Nanobody design against a Leptospira wolbachii nucleotidyltransferase domain protein

The target was a nucleotidyltransferase domain protein from Leptospira wolbachii, possibly one domain of it: MAGLFFFQNRDVLKMIQNEIKEKLRQIAKSHEKDGLEIIGYFGSFATNSENNKSDLDVLFRTTKIAADKYPGWKIFNLYEEVRKELEEEFKLKVDLADIDALTEIGKKYIIPSVVYV

The starting nanobody, numbered sequentially along its chain, was: QVQLVESGGGLVQAGGSLRLSCAASGRGFSDYNMGWFRQAPGKEREFVAAISARDGLAYYADSVKGRFTISRDNAKNTVYLQMNSLKPEDTAVYYCAAIRAGSGGYDDDDYVYWGQGTQVTVSS

Predicted complex (target, then binder):
């Protein structure tokens, strides 16, 4: 029973992560033209320690396309659009983190925990 | 209305660090996206960094990524720019800026509040 139970739990965990990855990939694809790339997710959902109040933490990067299309303050137009889209898809509060803007502490703790899409 | 006052500028050797502060007065600091712009002599004012009101998401110009860090403290109505690994090309007057946070749709006609600027000079 223990081996069967562990096998079923691992399969369920893989299914949940695959759902998150697939939804992230779909949204990322629709924003390639805007220069926003979704790298993955981290935090409680990536470590399977989430509860009903957990935010989904999404790691992203922007390219020169975004810099050209959304100069200065206009970058927040892109961020708000993507965050709203993710929140609608997941029905969760979503926090965004820019991989290129992480502090050294952020790099140390976030990067190793990322589930990549 | 928001009034912005920068401080922390000065002369620093290349490779050094400075921390700029921008004290905001007026109502509703937490409702503003905050930013830093800079202008070198004979050049157009350019974007350096911005930080959102909602969740503190930061965005940086490519020329400063990895070297500069923007942060905000809503309790103190203050935004900061930590500048590390400074280069002579970072020499400029640095301006604090604020724009009212909204549902998106920012364009060139949106009103921006500006500080007076603080001089940063990086010697080689």
């Amino acid at each position: 029973m223990a081996g069967l139970f562990f096998f079923q739990n691992r399969d369920v965990l893989k299914m949940i992560q695959n759902e998150i990855k697939e939804k992230l990939r779909q949204i990322a694809k629709s924003h390639e033209k805007d220069g926003l790339e979704i790298i993955g997710y981290f935090g409680s959902f990536a470590t399977n320690s989430e509860n009903n109040k957990s935010d989904l933490d999404v790691l992203f990067r922007t390219t020169k396309i975004a810099a050209d299309k959304y100069p200065g303050w206009k970058i927040f137009n892109l961020y708000e659009e993507v965050r709203k889209e993710l929140e609608e898809e997941f029905k969760l509060k979503v926090d965004l983190a820019d991989i290129d803007a992480l502090t050294e502490i952020g790099k140390k703790y976030i990067i190793p925990s990322v589930v990549y899409v | 209305q928001v009034q912005l006052v920068e401080s922390g500028g000065g002369l620093v050797q290349a490779g050094g660090s400075l921390r700029l502060s921008c004290a905001a007065s007026g109502r509703g600091f937490s409702d503003y996206n905050m930013g830093w712009f800079r202008q070198a002599p004979g050049k157009e004012r350019e974007f350096v960094a911005a930080i959102s009101a909602r969740d503190g998401l930061a965005y940086y110009a490519d020329s400063v990524k990895g070297r500069f860090t923007i942060s905000r403290d809503n309790a103190k109505n203050t935004v900061y720019l930590q500048m590390n690994s400074l280069k002579p090309e970072d020499t400029a007057v640095y301006y604090c800026a604020a724009i009212r946070a909204g549902s998106g749709g920012y364009d060139d006609d949106d009103y921006v509040y500006w500080g007076q600027g603080t001089q940063v000079t990086v010697s080689s």

All structures were computer models, and the effects on binding were predicted from them, not measured.

Trial 1, Ala50Leu + Arg54Leu in CDR2, was expected to give a far weaker binder. Ala50 had rested against target Trp73 and Phe76, while Arg54 had formed salt bridges with target Glu80 and Glu87. Leucine may have crowded the first site and could not pair with charges at the second, but the variant had no reliable pose to check.

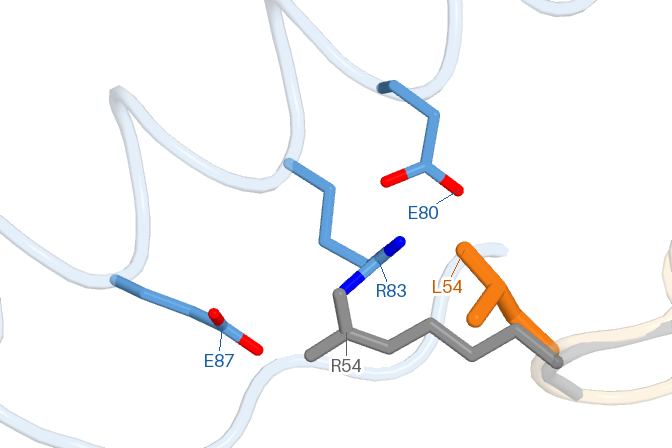
Arg54Leu overlaid on the earlier pose near target Glu80, Arg83 and Glu87, with the old side chain gray, the new one orange and target residues blue. In every panel, a dashed line is a polar contact in that particular model; the description keeps to bonds found in a majority of the models.

Trial 2 combined Ala50Leu + Leu57Glu + Ala98Leu + Val112Gly, and a much weaker binder was expected. Its placement on the target was uncertain. Binder Leu57 had lain against target Phe60, Tyr79 and Leu96, a greasy patch probably ill suited to a charge. Ala50Leu was again a suspect, though no swap was isolated.

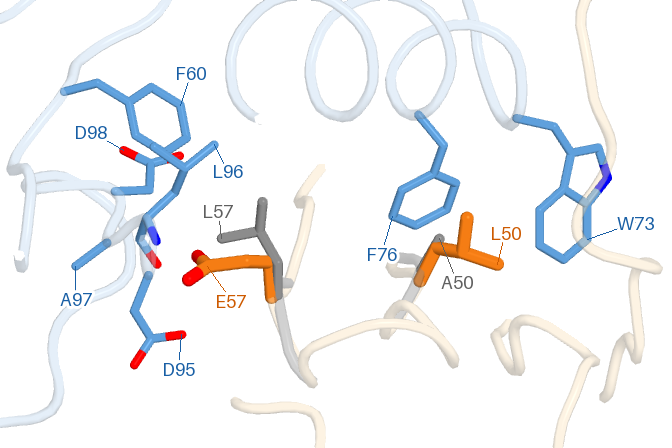
Leu57Glu and Ala50Leu overlaid on the earlier pose, with target residues including Phe60, Trp73, Phe76 and Leu96.

Trial 3, Ile51Gly + Val112Ala, left predicted binding about the same. Binder position 51 only grazed target Phe76 before and after. Shortening Val112 in CDR3 removed its packing on target Trp73, but binder Tyr106 now met that ring, perhaps compensating.

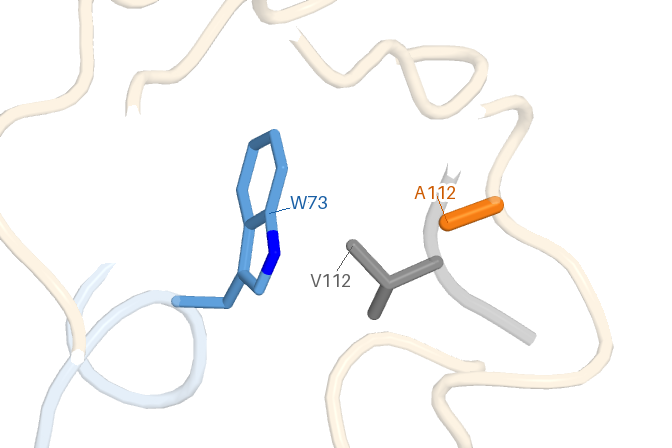
Val112Ala beside target Trp73.

In trial 4, Ile99Arg in CDR3 was expected to bind about as well as the start. Both side chains packed against target Trp73, suggesting that this contact did not specifically need isoleucine.

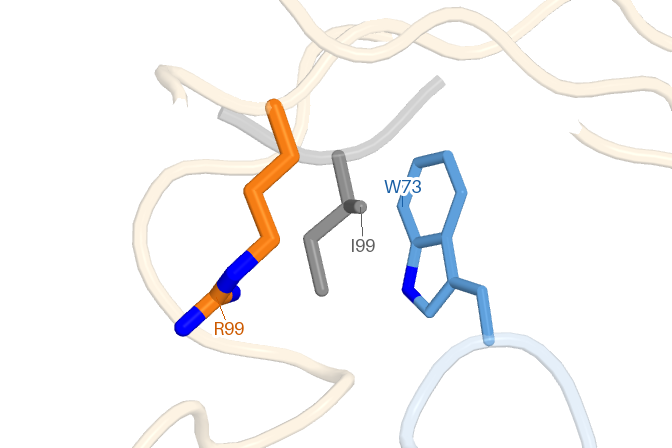
Ile99Arg beside target Trp73.

Trial 5, Arg54Gln, was expected to be a stronger binder and became the working design. The arginine had paired with target Glu80 and Glu87 but also sat against the positive target Arg83. Glutamine gave up the salt bridges and hydrogen-bonded to Arg83 instead, so relief of repulsion may have helped in this setting. Elsewhere, binder Phe47 gained packing on target Trp73, while CDR3 lost its backbone hydrogen bonds to target Asn77.

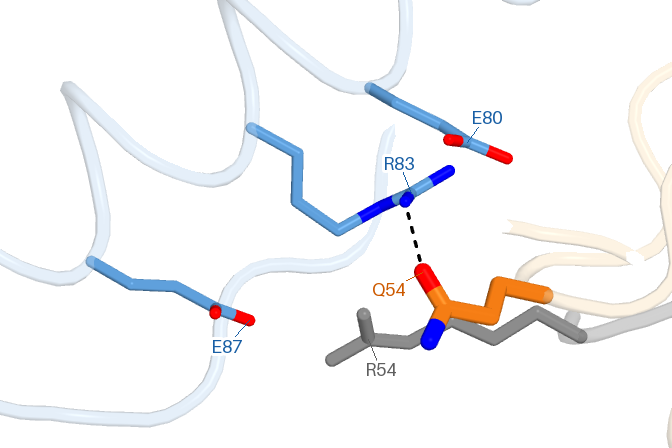
Arg54Gln with target Glu80, Arg83 and Glu87.

With Gly35Phe + Gln54Trp + Ile99Pro + Gly104Arg, trial 6 was expected to bind far more weakly. No dependable pose emerged. The binder's glycines had only brushed target Trp73 and Asn77, and Gln54 had bonded to target Arg83. Large side chains at these sites may not have fitted, but the cause remained unresolved.

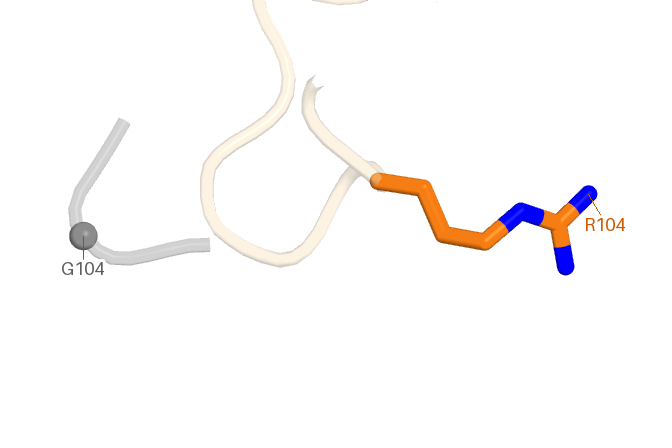
Gly104Arg overlaid on the earlier pose, with no target residue near enough to draw.

Trial 7, Gly105Tyr in CDR3, made little difference to predicted binding. Neither residue held a steady contact with the target, so the ring added no lasting packing. Binder Gln54 lost its hydrogen bond to target Arg83 without evident cost.

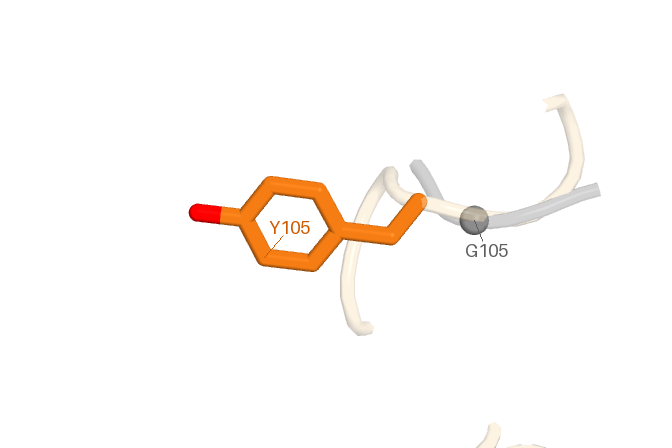
Gly105Tyr, with no target residue near enough to draw.

Trial 8 introduced Ile99Thr + Gly105Asp and was expected to yield a weaker binder. Threonine still touched target Trp73, and position 105 stayed clear of the target. The losses lay elsewhere and may explain the decline: binder Phe47 left Trp73, and binder Tyr59 left target Gly72 and Phe76.

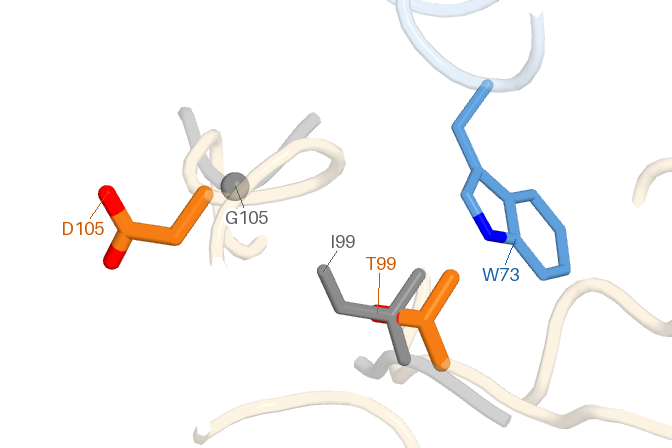
Ile99Thr and Gly105Asp, with target Trp73.

For trial 9, Gln54Arg + Ile99Pro + Gly105Tyr + Tyr111Gly, the expectation was a stronger binder, and all four swaps entered the working design. The restored Arg54 paired with target Glu80, though it again lay near target Arg83. In CDR3, Pro99 kept the packing on target Trp73, Tyr105 now reached target Asn77, and Tyr106 regained its backbone hydrogen bond there. Position 111 made no steady contact either way. Since Gly105Tyr alone had been neutral and glutamine had earlier outperformed arginine, the gain probably depended on the combination, perhaps through a reshaped loop.

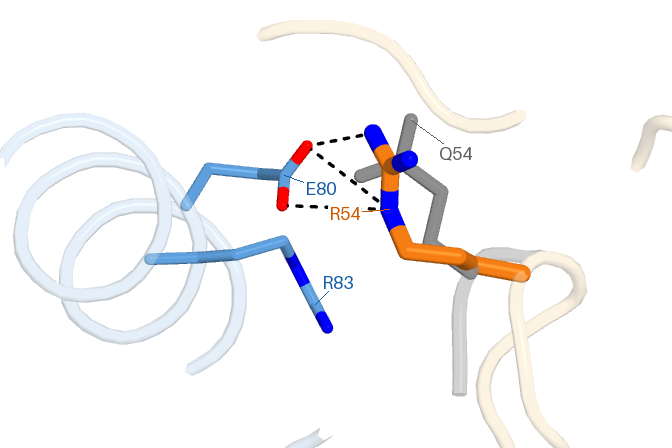
Gln54Arg with target Glu80 and Arg83.

Trial 10, Asp55Glu + Tyr59Arg in CDR2, was expected to be a stronger binder, and the pair was carried forward. Glu55 kept the salt bridge to target Arg83 and remained near the like-charged target Asp95. It also packed on Asp95 and target Leu96 and hydrogen-bonded to the Leu96 backbone. Arg59 retained tyrosine's packing on target Ile75 and added hydrogen bonds to target Thr62 and Tyr79. Longer reach plausibly helped at both sites, though neither swap was tried alone. Binder Arg54 meanwhile traded target Glu80 for Glu87.

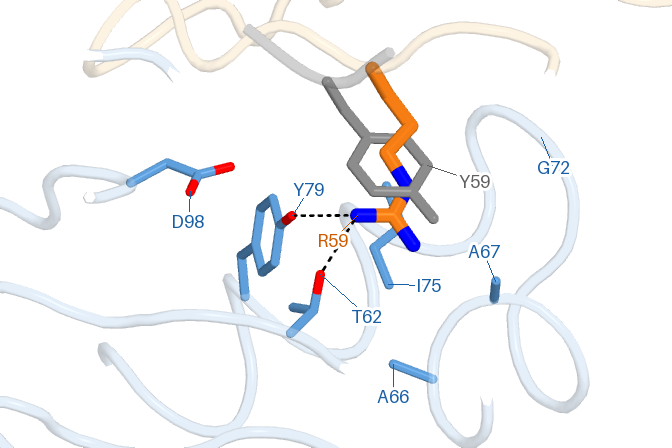
Tyr59Arg among target residues including Thr62, Ile75 and Tyr79.

Trial 11, Ala50Val + Arg59Thr + Ala97Asp + Tyr106Gln, was expected to be a far weaker binder. Val50 preserved the packing on target Trp73 and Phe76, but Thr59 lost the bond to target Thr62. Binder Asp97 put a charge against Trp73, probably an unfavorable setting. Gln106 gave up tyrosine's packing on Trp73 and only skimmed target Lys74, whose salt bridge with binder Asp108 also disappeared. Any of these could have contributed.

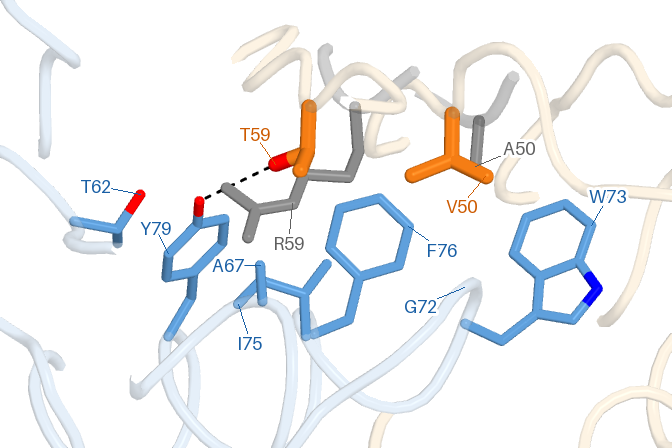
Arg59Thr and Ala50Val, with target residues including Thr62, Trp73, Ile75, Phe76 and Tyr79.

A much weaker binder was also expected from trial 12, Asn33Leu + Leu57Trp + Gly104Val + Asp108Tyr. Leu33 in CDR1 added packing on target Trp73, and Val104 on target Asn77. Trp57, however, exchanged target Phe60 and Ala97 for Phe76, and its binder neighbor Glu55 lost the salt bridge to target Arg83. Tyr108 could not replace aspartate's pairing with target Lys74. The added nonpolar contact apparently did not repay these losses.

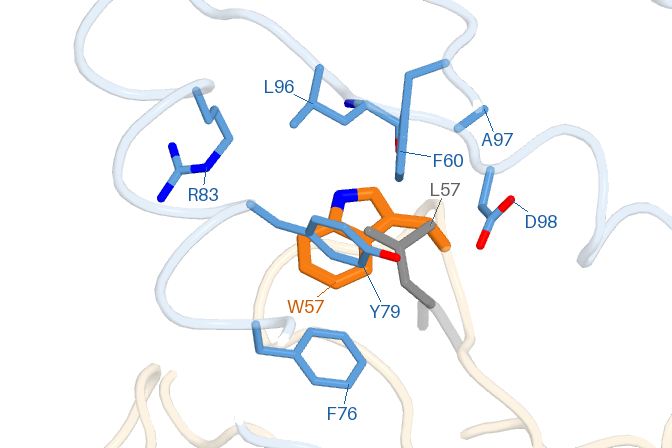
Leu57Trp among target residues including Phe60, Phe76, Tyr79 and Leu96.

Trial 13 made Arg54Ile + Arg59Tyr + Ala98His + Tyr105Arg, and the variant was expected to bind more weakly. Arg54 had been pairing with target Glu87 and Asp95 and bonding to the backbone of target Val94, whereas isoleucine merely grazed target Glu80. Tyr59 kept target Ile75 but lost the bonds to Thr62 and Tyr79. Contacts at binder positions 98 and 105 were unchanged, making the lost polar bonds the likelier cause.

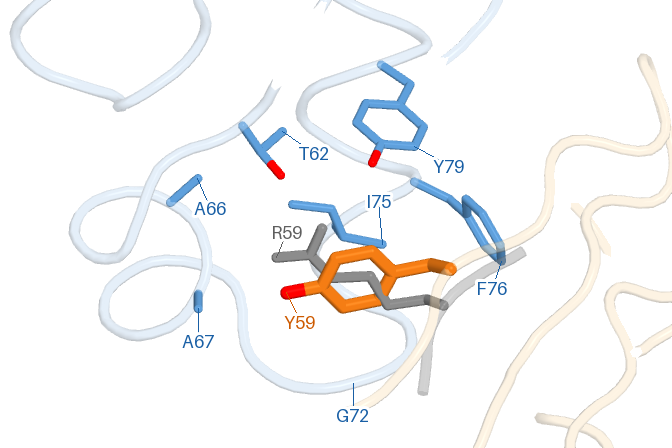
Arg59Tyr among target residues including Thr62, Ile75 and Tyr79.

Trial 14, the single swap Tyr106Arg, was expected to be a weaker binder. The tyrosine had packed on target Trp73 and Lys74 and made a backbone hydrogen bond to target Asn77. Arginine offered only a backbone bond to Trp73, and binder Asp108 lost its salt bridge to Lys74. The ring probably helped seat this stretch of CDR3, and a positive charge may have been unwelcome near the lysine.

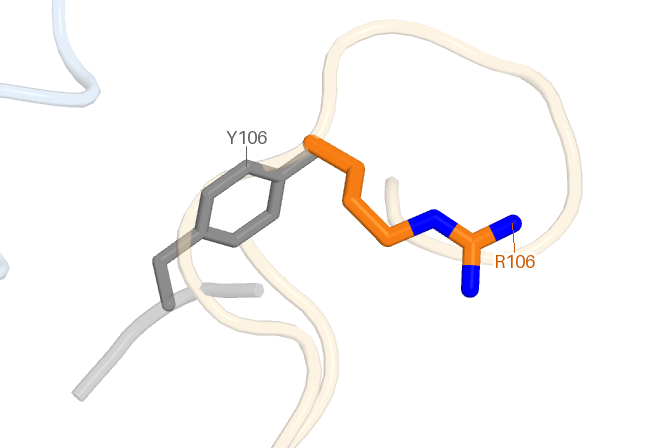
Tyr106Arg, with the old binder overlaid on the new pose and no target residue near enough to draw.

In trial 15, Ser103Tyr in CDR3 was expected to be neither stronger nor weaker to any real degree. Both residues made only glancing contact with target Glu80, suggesting a site at the edge of the interface.

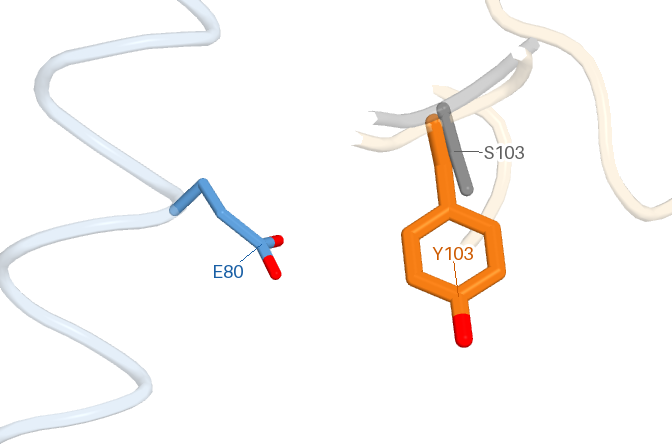
Ser103Tyr near target Glu80.

Trial 16, Ile51Glu + Pro99Met, gave what was expected to be a weaker binder. Binder position 51 still only brushed target Phe76, and Met99 still packed on target Trp73. Yet binder Tyr106 lost its hold on target Trp73, Lys74 and Asn77. Proline may have been shaping the loop, or glutamate may have disturbed the fold at a usually inward-facing position.

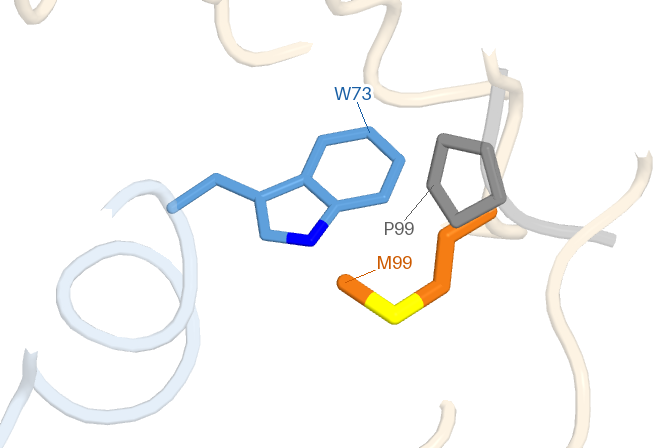
Pro99Met beside target Trp73.

The best design came from trial 10 and was expected to be a far stronger binder than the start, with a confidently modelled interface. It carried Asp55Glu + Tyr59Arg + Ile99Pro + Gly105Tyr + Tyr111Gly: QVQLVESGGGLVQAGGSLRLSCAASGRGFSDYNMGWFRQAPGKEREFVAAISAREGLARYADSVKGRFTISRDNAKNTVYLQMNSLKPEDTAVYYCAAPRAGSGYYDDDDGVYWGQGTQVTVSS

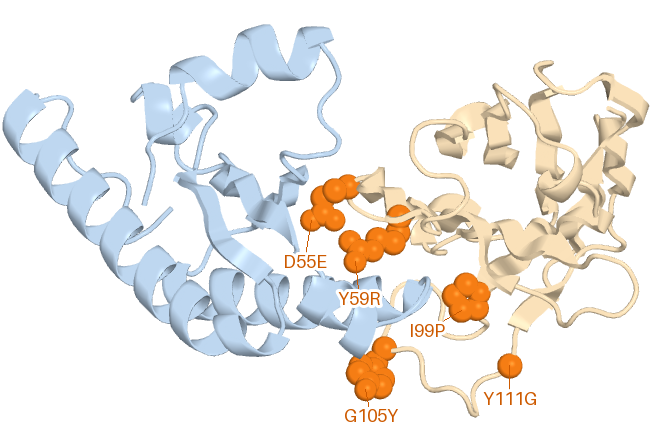
The final complex, with the target pale blue, the binder pale orange and side chains that differ from the start as orange spheres.

The predictions favored a largely nonpolar surround for target Trp73 and Phe76, including binder Phe37, Phe47, Ala50, Ala97 and Pro99. They favored Leu57 against target Phe60, Tyr79 and Leu96, and an aromatic Tyr106 against target Trp73 and Lys74, with binder Asp108 pairing with that lysine. Long polar side chains suited the rest: binder Glu55 for target Arg83 and the Leu96 backbone, and binder Arg59 for target Thr62 and Tyr79. Binder position 54 faced mixed charges and did well as glutamine or arginine, depending on the other swaps.

The predictions argued most directly against replacing binder Tyr106 with arginine. Less certainly, since these swaps came in groups, they disfavored larger residues at binder position 50, hydrophobic ones at 54, glutamate or tryptophan at 57, aspartate at 97 and loss of the acid at 108. Extra bulk alone at 103 or 105 brought no predicted gain.